The target is a DUF3244 domain-containing protein from Chitinophagaceae.

Target sequence: MNMKKAIITGLLSVVLLTAVEARNNEKTDANKAKIEVNYTGFFNNDLAFNVRFDNPSGNNVTLTVINEDGENLFKSNFSDKKFEKKFVLLKDADVYKLTFLFQSGKEVYKESFDINVTTREVADVVVKRN

Starting binder sequence: MEEIFEDDDDDIDELAYIMYIISIAIANGDEEAMEELFSFLMELARRNKNGNPGVYKIAKELIEIVGPRLDVVVLFDDDD

Folding the sequences together gives this model.
């Protein structure tokens, strides 16, 4: 007997991601690019962060993305005058803090996010009397 | 019927085909095809993270090729 009872239960899962306020303790950017890092929710079931900066001077900017243990998840250099990319973290990654570190010359800017993934099951049941 | 889910090489054969399809999507500038390929590669990587390590590694490399064309960077936390 084939078990082709495709048990595709419509399991509605809601993942609530709480980003604790980004901290920007460093006032180092007098001649900096304009930098925006935002958590934008899910991209296909994974966590998405939109990173945008305007860099009119075209100076080199090093972007490093770091987890809570200080491991580099990404590091690259950009000199584009306008940058926008989506950074996607797999939802099953064991990452609890994500830090975006921007370096241009001696200027440093960083944004950090605390990641708390909570999964709740919500079921809709319809029962009808005949 | 014998090959429904027993073929460990199904994912390997899919990678070769996907590499070919990626090259065509790039040549044509077909962004919609790239999005579909990206989604499939993400699924392939997830499936093989604890499966075939060779397939997982290649899927990650292909994601790193496809992602930039969609302005997407995937953060993999398996580098200790």
């Amino acid at each position: 007997m084939n078990m082709k009872k495709a048990i595709i239960t419509g399991l509605l899962s809601v993942v609530l991601l709480t980003a604790v306020e980004a901290r920007n303790n460093e006032k180092t950017d007098a001649n900096k690019a304009k930098i925006e890092v935002n958590y934008t929710g899910f991209f296909n079931n994974d966590l998405a962060f939109n990173v945008r900066f305007d860099n009119p001077s075209g100076n080199n900017v090093t972007l490093t993305v770091i987890n809570e243990d200080g491991e580099n998840l990404f590091k690259s250099n950009f000199s584009d005058k306008k940058f926008e990319k989506k950074f996607v973290l797999l939802k099953d990654a064991d990452v609890y803090k994500l830090t975006f570190l921007f370096q241009s010359g001696k200027e440093v800017y960083k944004e950090s996010f605390d990641i708390n993934v909570t999964t709740r099951e919500v079921a809709d049941v319809v029962v009808k009397r005949n | 019927m014998e090959e429904i889910f027993e073929d460990d090489d199904d994912d390997i054969d899919e990678l070769a085909y996907i590499m070919y399809i990626i090259s065509i999507a790039i040549a044509n500038g077909d962004e919609e095809a790239m999005e579909e390929l990206f989604s499939f590669l993400m699924e392939l990587a997830r499936r093989n993270k604890n499966g075939n390590p060779g397939v997982y590694k290649i899927a990650k490399e292909l994601i790193e090729i496809v992602g930039p064309r969609l302005d997407v960077v995937v953060l993999f936390d398996d580098d200790d």

All structures here are models, and every gain, loss or tie in binding is computed rather than measured.

## Mutant 1: positions 1, 75 and 76

The first mutant combines Met1→Val, Leu75→Ile and Phe76→Leu in the binder. Met1 has no stable target contact. Leu75, on the binder's strand, sits among the target's Val65, Leu73, Phe87 and Leu98, while Phe76 in the following loop rests on target Leu90.

It is predicted to bind worse, so the starting design remains the template. Ile75 reaches additional hydrophobic residues but loses target Leu98, and Leu76 still meets Leu90. Nearby, binder Asp77 loses its hydrogen bond to target Asn67 and its contact with Val95. Isoleucine's branching may shift the strand, though the smaller side chain at 76 could also be responsible.

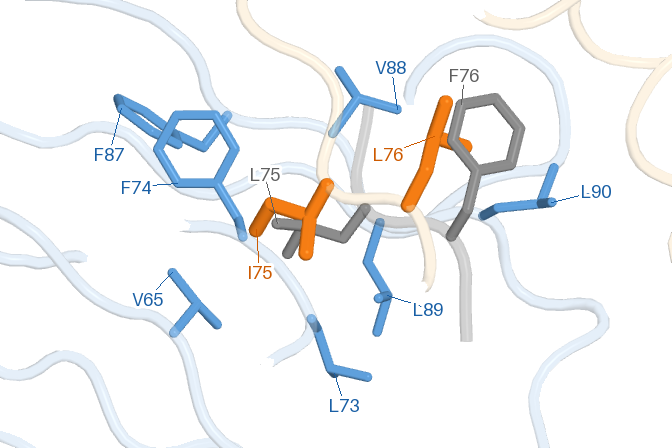
Leu75→Ile and Phe76→Leu near target Val65, Leu73, Phe87 and Leu90, with old side chains gray, new ones orange and target residues blue. Only one of the repeated predictions is pictured each time, with dashes for its possible hydrogen bonds; only those that persist from model to model count as bonds in the text.

## Mutant 2: positions 38 and 75

Phe38→Leu replaces a ring on the binder's second helix that lies against target Phe43, and Leu75→Lys alters the residue in the hydrophobic pocket.

Computed binding goes down sharply, and the template stays. No reliable bound structure emerges. Burying a charge among nonpolar side chains is a likely cause, perhaps compounded by the lost aromatic contact.

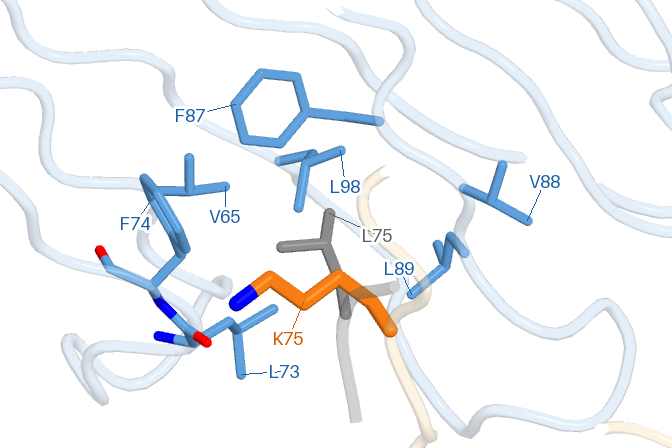
Leu75→Lys, superimposed on the template's pose, near target Val65, Leu73, Phe87 and Leu98.

## Mutant 3: positions 1, 72 and 73

Met1→Phe, away from the interface, accompanies Val72→Thr and Val73→Asn on the strand. Val72 touches the target's Lys86 and Val88. Val73 contacts its Phe74 and Phe87 and forms backbone hydrogen bonds with Lys86 and Val88, pairing the binder and target strands.

This mutant comes out behind in the prediction and is dropped. The pairing survives, but Thr72 loses target Val88, and Asn73 sets a polar amide against the phenylalanines, which probably suits them poorly.

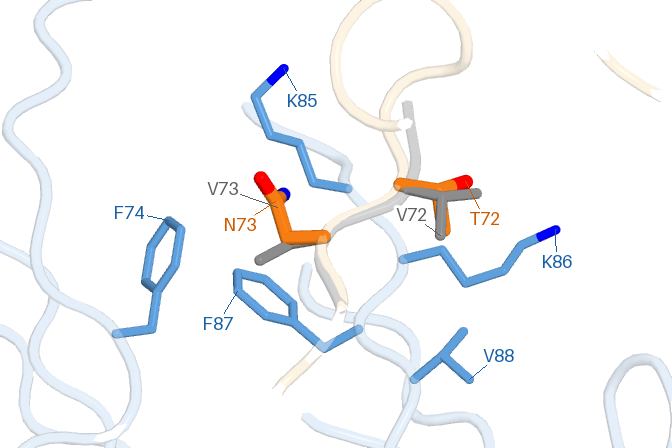
Val72→Thr and Val73→Asn beside target Phe74, Lys86, Phe87 and Val88.

## Mutant 4: positions 39 and 75

Ser39→Phe replaces a helix residue that hydrogen-bonds to target Asn44. Leu75→Tyr puts a ring where leucine meets target Val65, Leu73, Phe87 and Leu98.

The pair is predicted to bind much worse and is not kept. The model cannot place the binder with confidence. Tyrosine may be too bulky and polar for the pocket, though Phe39 could also crowd the interface.

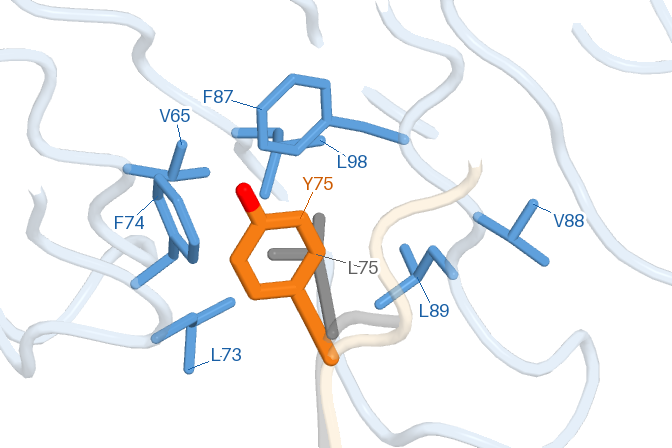
Leu75→Tyr, overlaid on the template's pose, among target Val65, Leu73, Phe87 and Leu98.

## Mutant 5: positions 31 and 73

Glu31→Lys changes a helix position with no persistent target contact, and Val73→Ile enlarges the side chain facing target Phe74 and Phe87.

Computed binding goes up, making this the new template. Ile73 retains the backbone pairing and both aromatic neighbours, and also reaches target Lys85. Its extra carbon plausibly fills the space better while keeping the β-branching that strands favor. Lys31 makes no contact, although its charge could contribute indirectly.

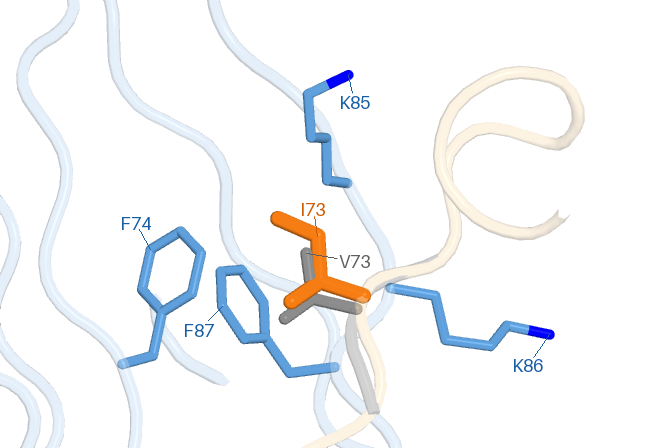
Val73→Ile against target Phe74, Lys85, Lys86 and Phe87.

## Mutant 6: positions 45, 73 and 76

Here the substitutions are Ala45→Gln, Ile73→Arg and Phe76→Met. Ala45 does not engage the target, Ile73 contacts its Phe74, Lys85 and Phe87, and Phe76 leans on its Leu90.

The mutant comes out far behind in the prediction, leaving the template unchanged. Without a trustworthy complex, I can only suspect Arg73, which would bring a positive charge into a hydrophobic site beside target Lys85. Losing the ring at 76 may add to the cost.

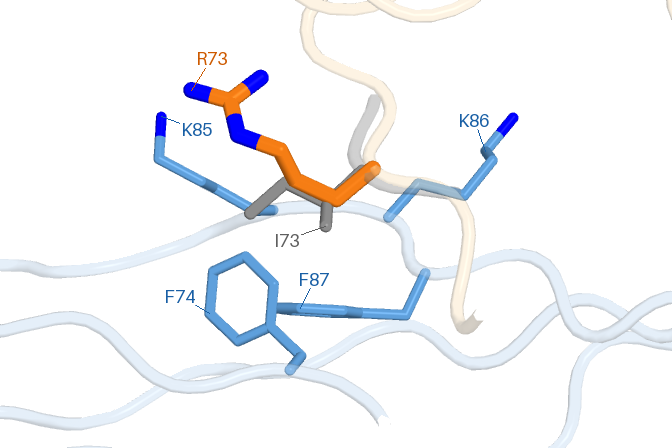
Ile73→Arg near target Phe74, Lys85, Lys86 and Phe87.

## Mutant 7: positions 46, 77 and 80

Arg46→Lys comes with Asp77→Asn and Asp80→Asn. Arg46, on the second helix, forms a salt bridge with target Asp46. Asp77, in the binder's tail, hydrogen-bonds to target Asn67 and touches Leu73 and Val95, but lies near the similarly charged Glu71. Asp80 has no steady partner.

This combination is predicted to bind better, and all its substitutions enter the template. Lys46 preserves the salt bridge and touches target Leu90, as binder Val74 now does. Asn77 keeps the bond to Asn67 and adds one to the backbone of target Ala93. Exchanging repulsion for a hydrogen bond seems a reasonable explanation, but no substitution is tested alone.

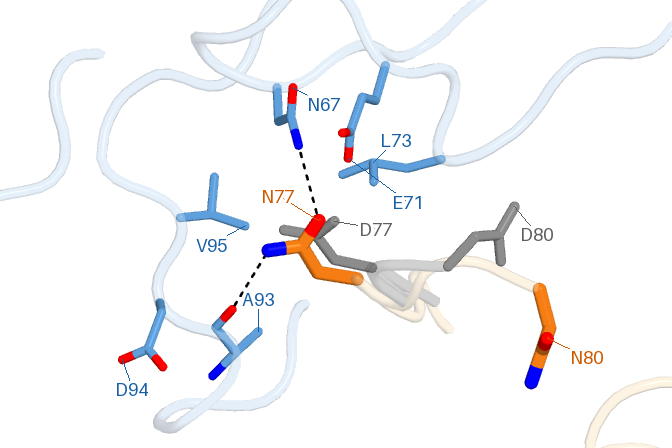
Asp77→Asn and Asp80→Asn with target Asn67, Glu71, Leu73, Ala93 and Val95.

## Mutant 8: positions 39 and 42

Ser39→Ile and Met42→Ile both lie on the second helix, where the serine hydrogen-bonds to target Asn44 and the methionine contacts target Leu90.

The prediction puts this mutant ahead, and both are carried forward. Ile39 lies against target Phe43 and Asn44, while Ile42 only grazes Phe43, Asp46 and Leu90. Better coverage of Phe43 may outweigh both the lost hydrogen bond and a new approach of binder Glu43 to the negative target Asp46.

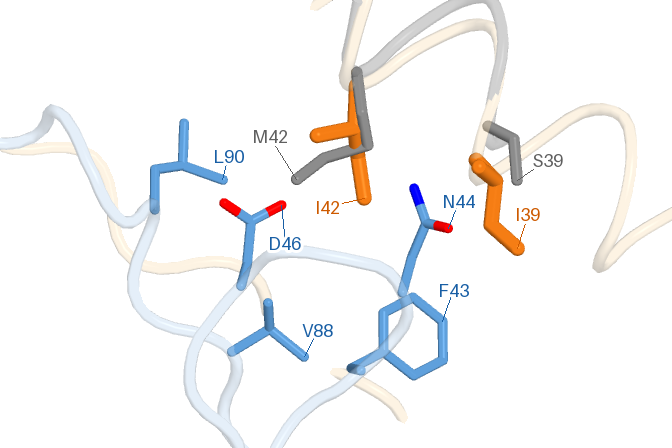
Ser39→Ile and Met42→Ile facing target Phe43, Asn44, Asp46 and Leu90.

## Mutant 9: positions 4, 74 and 79

This mutant carries Ile4→Met, Val74→Ile and Asp79→Asn. Ile4 is clear of the target, Val74 touches its Leu90, and Asp79 sits near its negatively charged Glu71.

Computed binding is essentially unchanged, so the template stands. Ile74 adds target Val88, and Asn79 rests against Glu71 without the charge conflict. Both look helpful, and the contacts do not explain the tie.

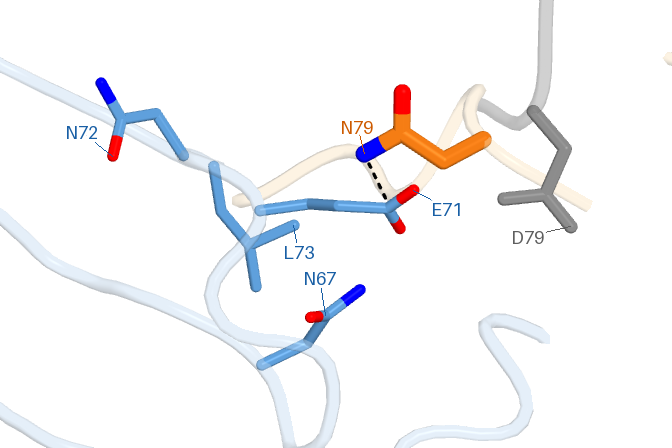
Asp79→Asn near target Asn67, Glu71 and Leu73.

## Mutant 10: positions 2, 72 and 78

Next come Glu2→Ser, Val72→Thr and Asp78→Tyr. Glu2 and Asp78 just brush the target's Asn2 and Glu71, respectively, and Val72 in this template contacts its Lys86.

The mutant comes out level in the prediction and is set aside. Thr72 keeps Lys86, Tyr78 lies on Glu71, and binder Lys49 bonds to the backbone of target Asp92, while Ile39 and Leu75 lose some packing. These shifts may cancel. Threonine's apparent tolerance here points toward Asn73 as the problem in mutant 3.

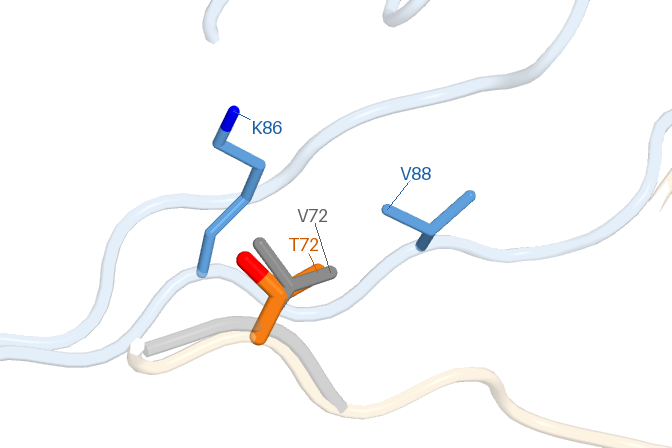
Val72→Thr beside target Lys86 and Val88.

## Mutant 11: positions 1, 21 and 72

Met1→Ser and Ile21→Glu, the latter in the first helix, change residues with no lasting target contact. Val72→Ile extends the strand residue touching target Lys86.

Computed binding goes up, and this becomes the template. Ile72 keeps Lys86 and reaches target Phe43, so the binder's strand and helix now both contact that ring. This is the likeliest source of the gain, although indirect effects of Ser1 and Glu21 cannot be excluded.

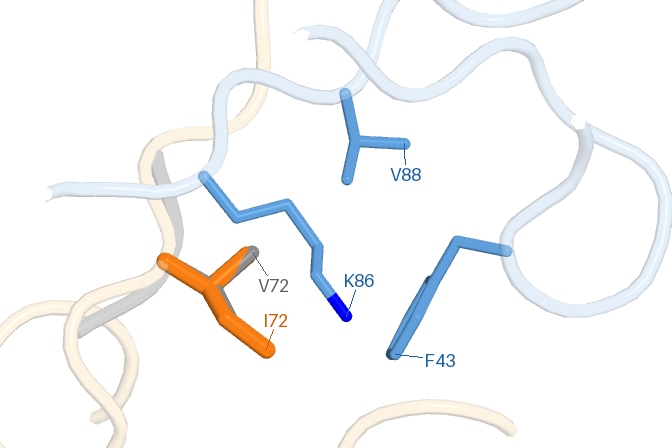
Val72→Ile with target Phe43, Lys86 and Val88.

## Mutant 12: positions 2, 13 and 58

Glu2→Ile, Asp13→Lys and Ile58→Lys alter the binder's N-terminal loop, first helix and third helix. None of the original residues holds a target contact.

The mutant is predicted to bind about as well as the template, which is retained. The replacements also stay off the target, presumably explaining why these charge changes matter so little.

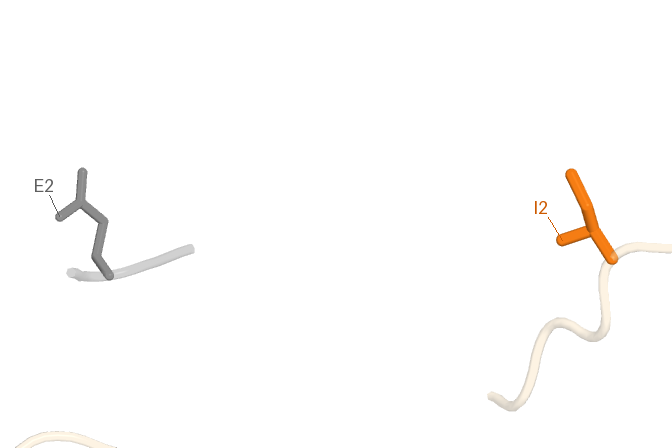
Glu2→Ile, with the old binder superimposed on the new pose and no target residue close enough to draw.

## Mutant 13: positions 35, 39 and 76

Glu35→Met and Ile39→Met replace helix residues touching target Phe43, with Ile39 also meeting Asn44. Phe76→Leu again changes the side chain on target Leu90.

Computed binding goes down, and none is adopted. The new residues keep the same partners, but binder Phe38 loses target Phe43, and binder Glu43 loses a hydrogen bond it had formed with target Asn44. Flexible methionines may seat the helix less well. Leu76 is also suspect, having appeared in mutant 1.

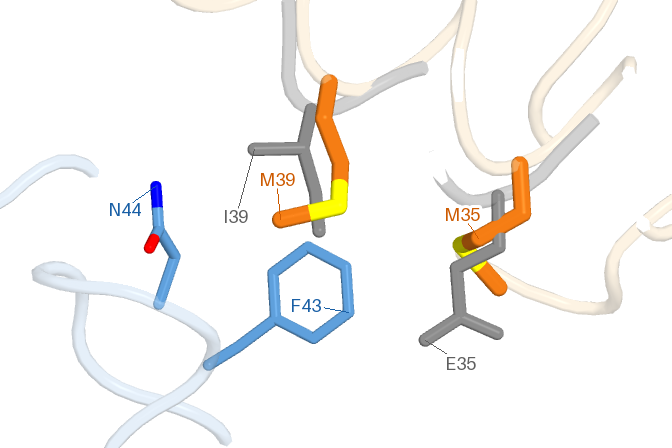
Glu35→Met and Ile39→Met next to target Phe43 and Asn44.

## Mutant 14: positions 46, 71 and 77

Lys46→Gln and Asp71→Ser replace the salt-bridge partners of target Asp46 and Lys85, respectively. Asn77→Gln lengthens the residue bonded to target Asn67 and Ala93.

In the prediction this mutant falls behind, so the template holds. Both salt bridges disappear, though Ser71 keeps the backbone bond to target Lys86. Gln77 retains its hydrogen bonds but loses packing against Ala93 and Val95. The missing charge pairs probably matter, and seem not to be offset by the easing of repulsion at binder Glu43 and Asp79.

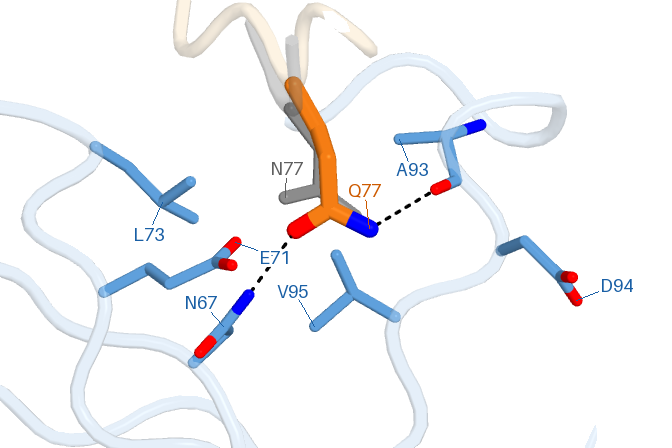
Asn77→Gln near target Asn67, Leu73, Ala93 and Val95.

## Mutant 15: positions 38 and 72

Phe38→Met and Ile72→Phe both change residues that contact target Phe43, and Ile72 also touches target Lys86.

The result is predicted to bind worse and is discarded. Phe72 keeps both partners and adds target Val88, but Met38 has no stable contact, and binder Ile73 loses target Lys85. A ring on the strand apparently cannot replace the one on the helix, and its bulk may disturb its neighbour.

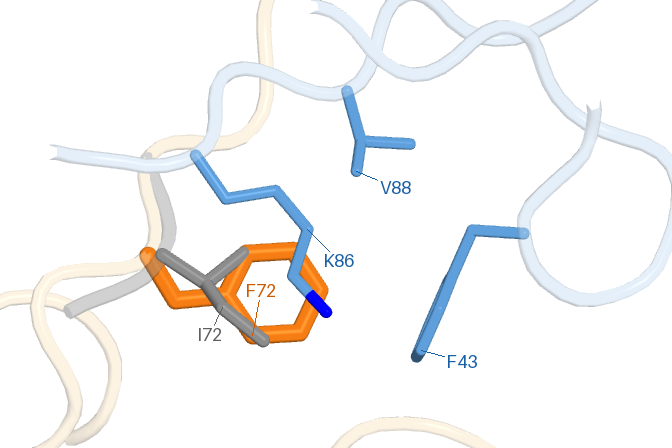
Ile72→Phe beside target Phe43, Lys86 and Val88.

## Mutant 16: positions 12 and 79

Ile12→Met changes a first-helix residue away from the target, and Asp79→Asn again neutralizes the charge near target Glu71.

Computed binding holds steady, and the template is kept. Asn79 now hydrogen-bonds to Glu71. Together with mutant 9, this suggests that the end of the tail contributes little, perhaps because it is exposed and mobile.

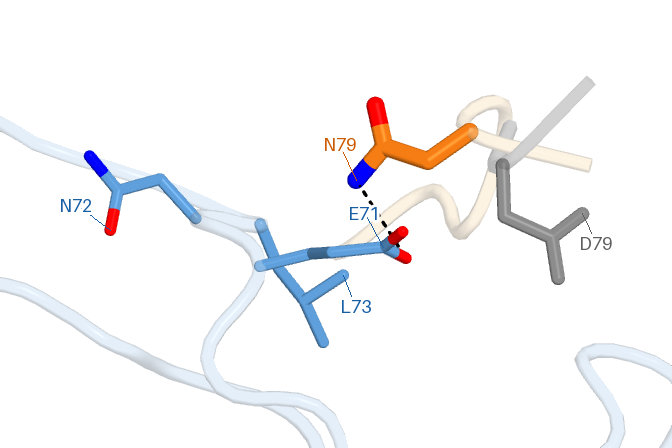
Asp79→Asn near target Glu71, Asn72 and Leu73.

## What the target wants

The best design is mutant 11, which is predicted to bind far better than the start and has a confidently modelled interface. It carries Met1→Ser, Ile21→Glu, Glu31→Lys, Ser39→Ile, Met42→Ile, Arg46→Lys, Val72→Ile, Val73→Ile, Asp77→Asn and Asp80→Asn.

Final sequence: SEEIFEDDDDDIDELAYIMYEISIAIANGDKEAMEELFIFLIELAKRNKNGNPGVYKIAKELIEIVGPRLDIIVLFNDDN

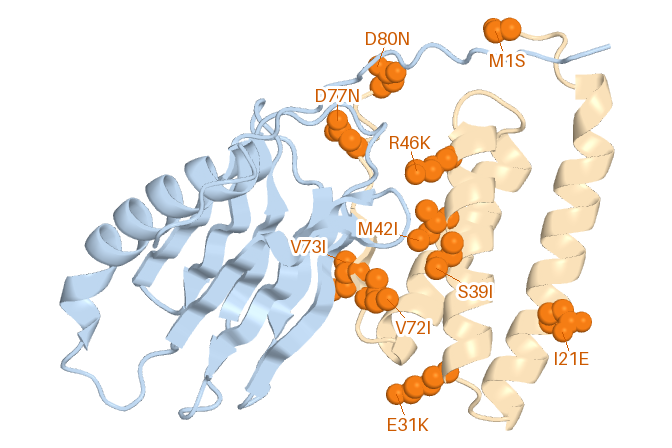
The final complex, with the target pale blue, the binder pale orange and side chains that differ from the start as orange spheres.

The predictions favor a binder strand paired with the backbone of target Lys86 and Val88 and lined with medium-sized aliphatic side chains: isoleucine at 72 and 73, and leucine at 75 in the pocket of target Val65, Leu73, Phe87 and Leu98. They also favor covering target Phe43 with binder Phe38, Ile39 and Ile72, and keeping Phe76 against target Leu90.

Around this core, the preferred polar residues are binder Lys46 opposite target Asp46, Asp71 opposite target Lys85, and a short, neutral Asn77 bonded to target Asn67 and the Ala93 backbone.

Because the substitutions come in groups, individual assignments remain inferences. On that basis, the predictions argue against polar or charged residues at 73 and 75, a bulky ring at 75, removing the rings at 38 or 76, and giving up the salt bridges. They show little preference at binder positions 2, 4, 12, 13, 58, 78 and 79.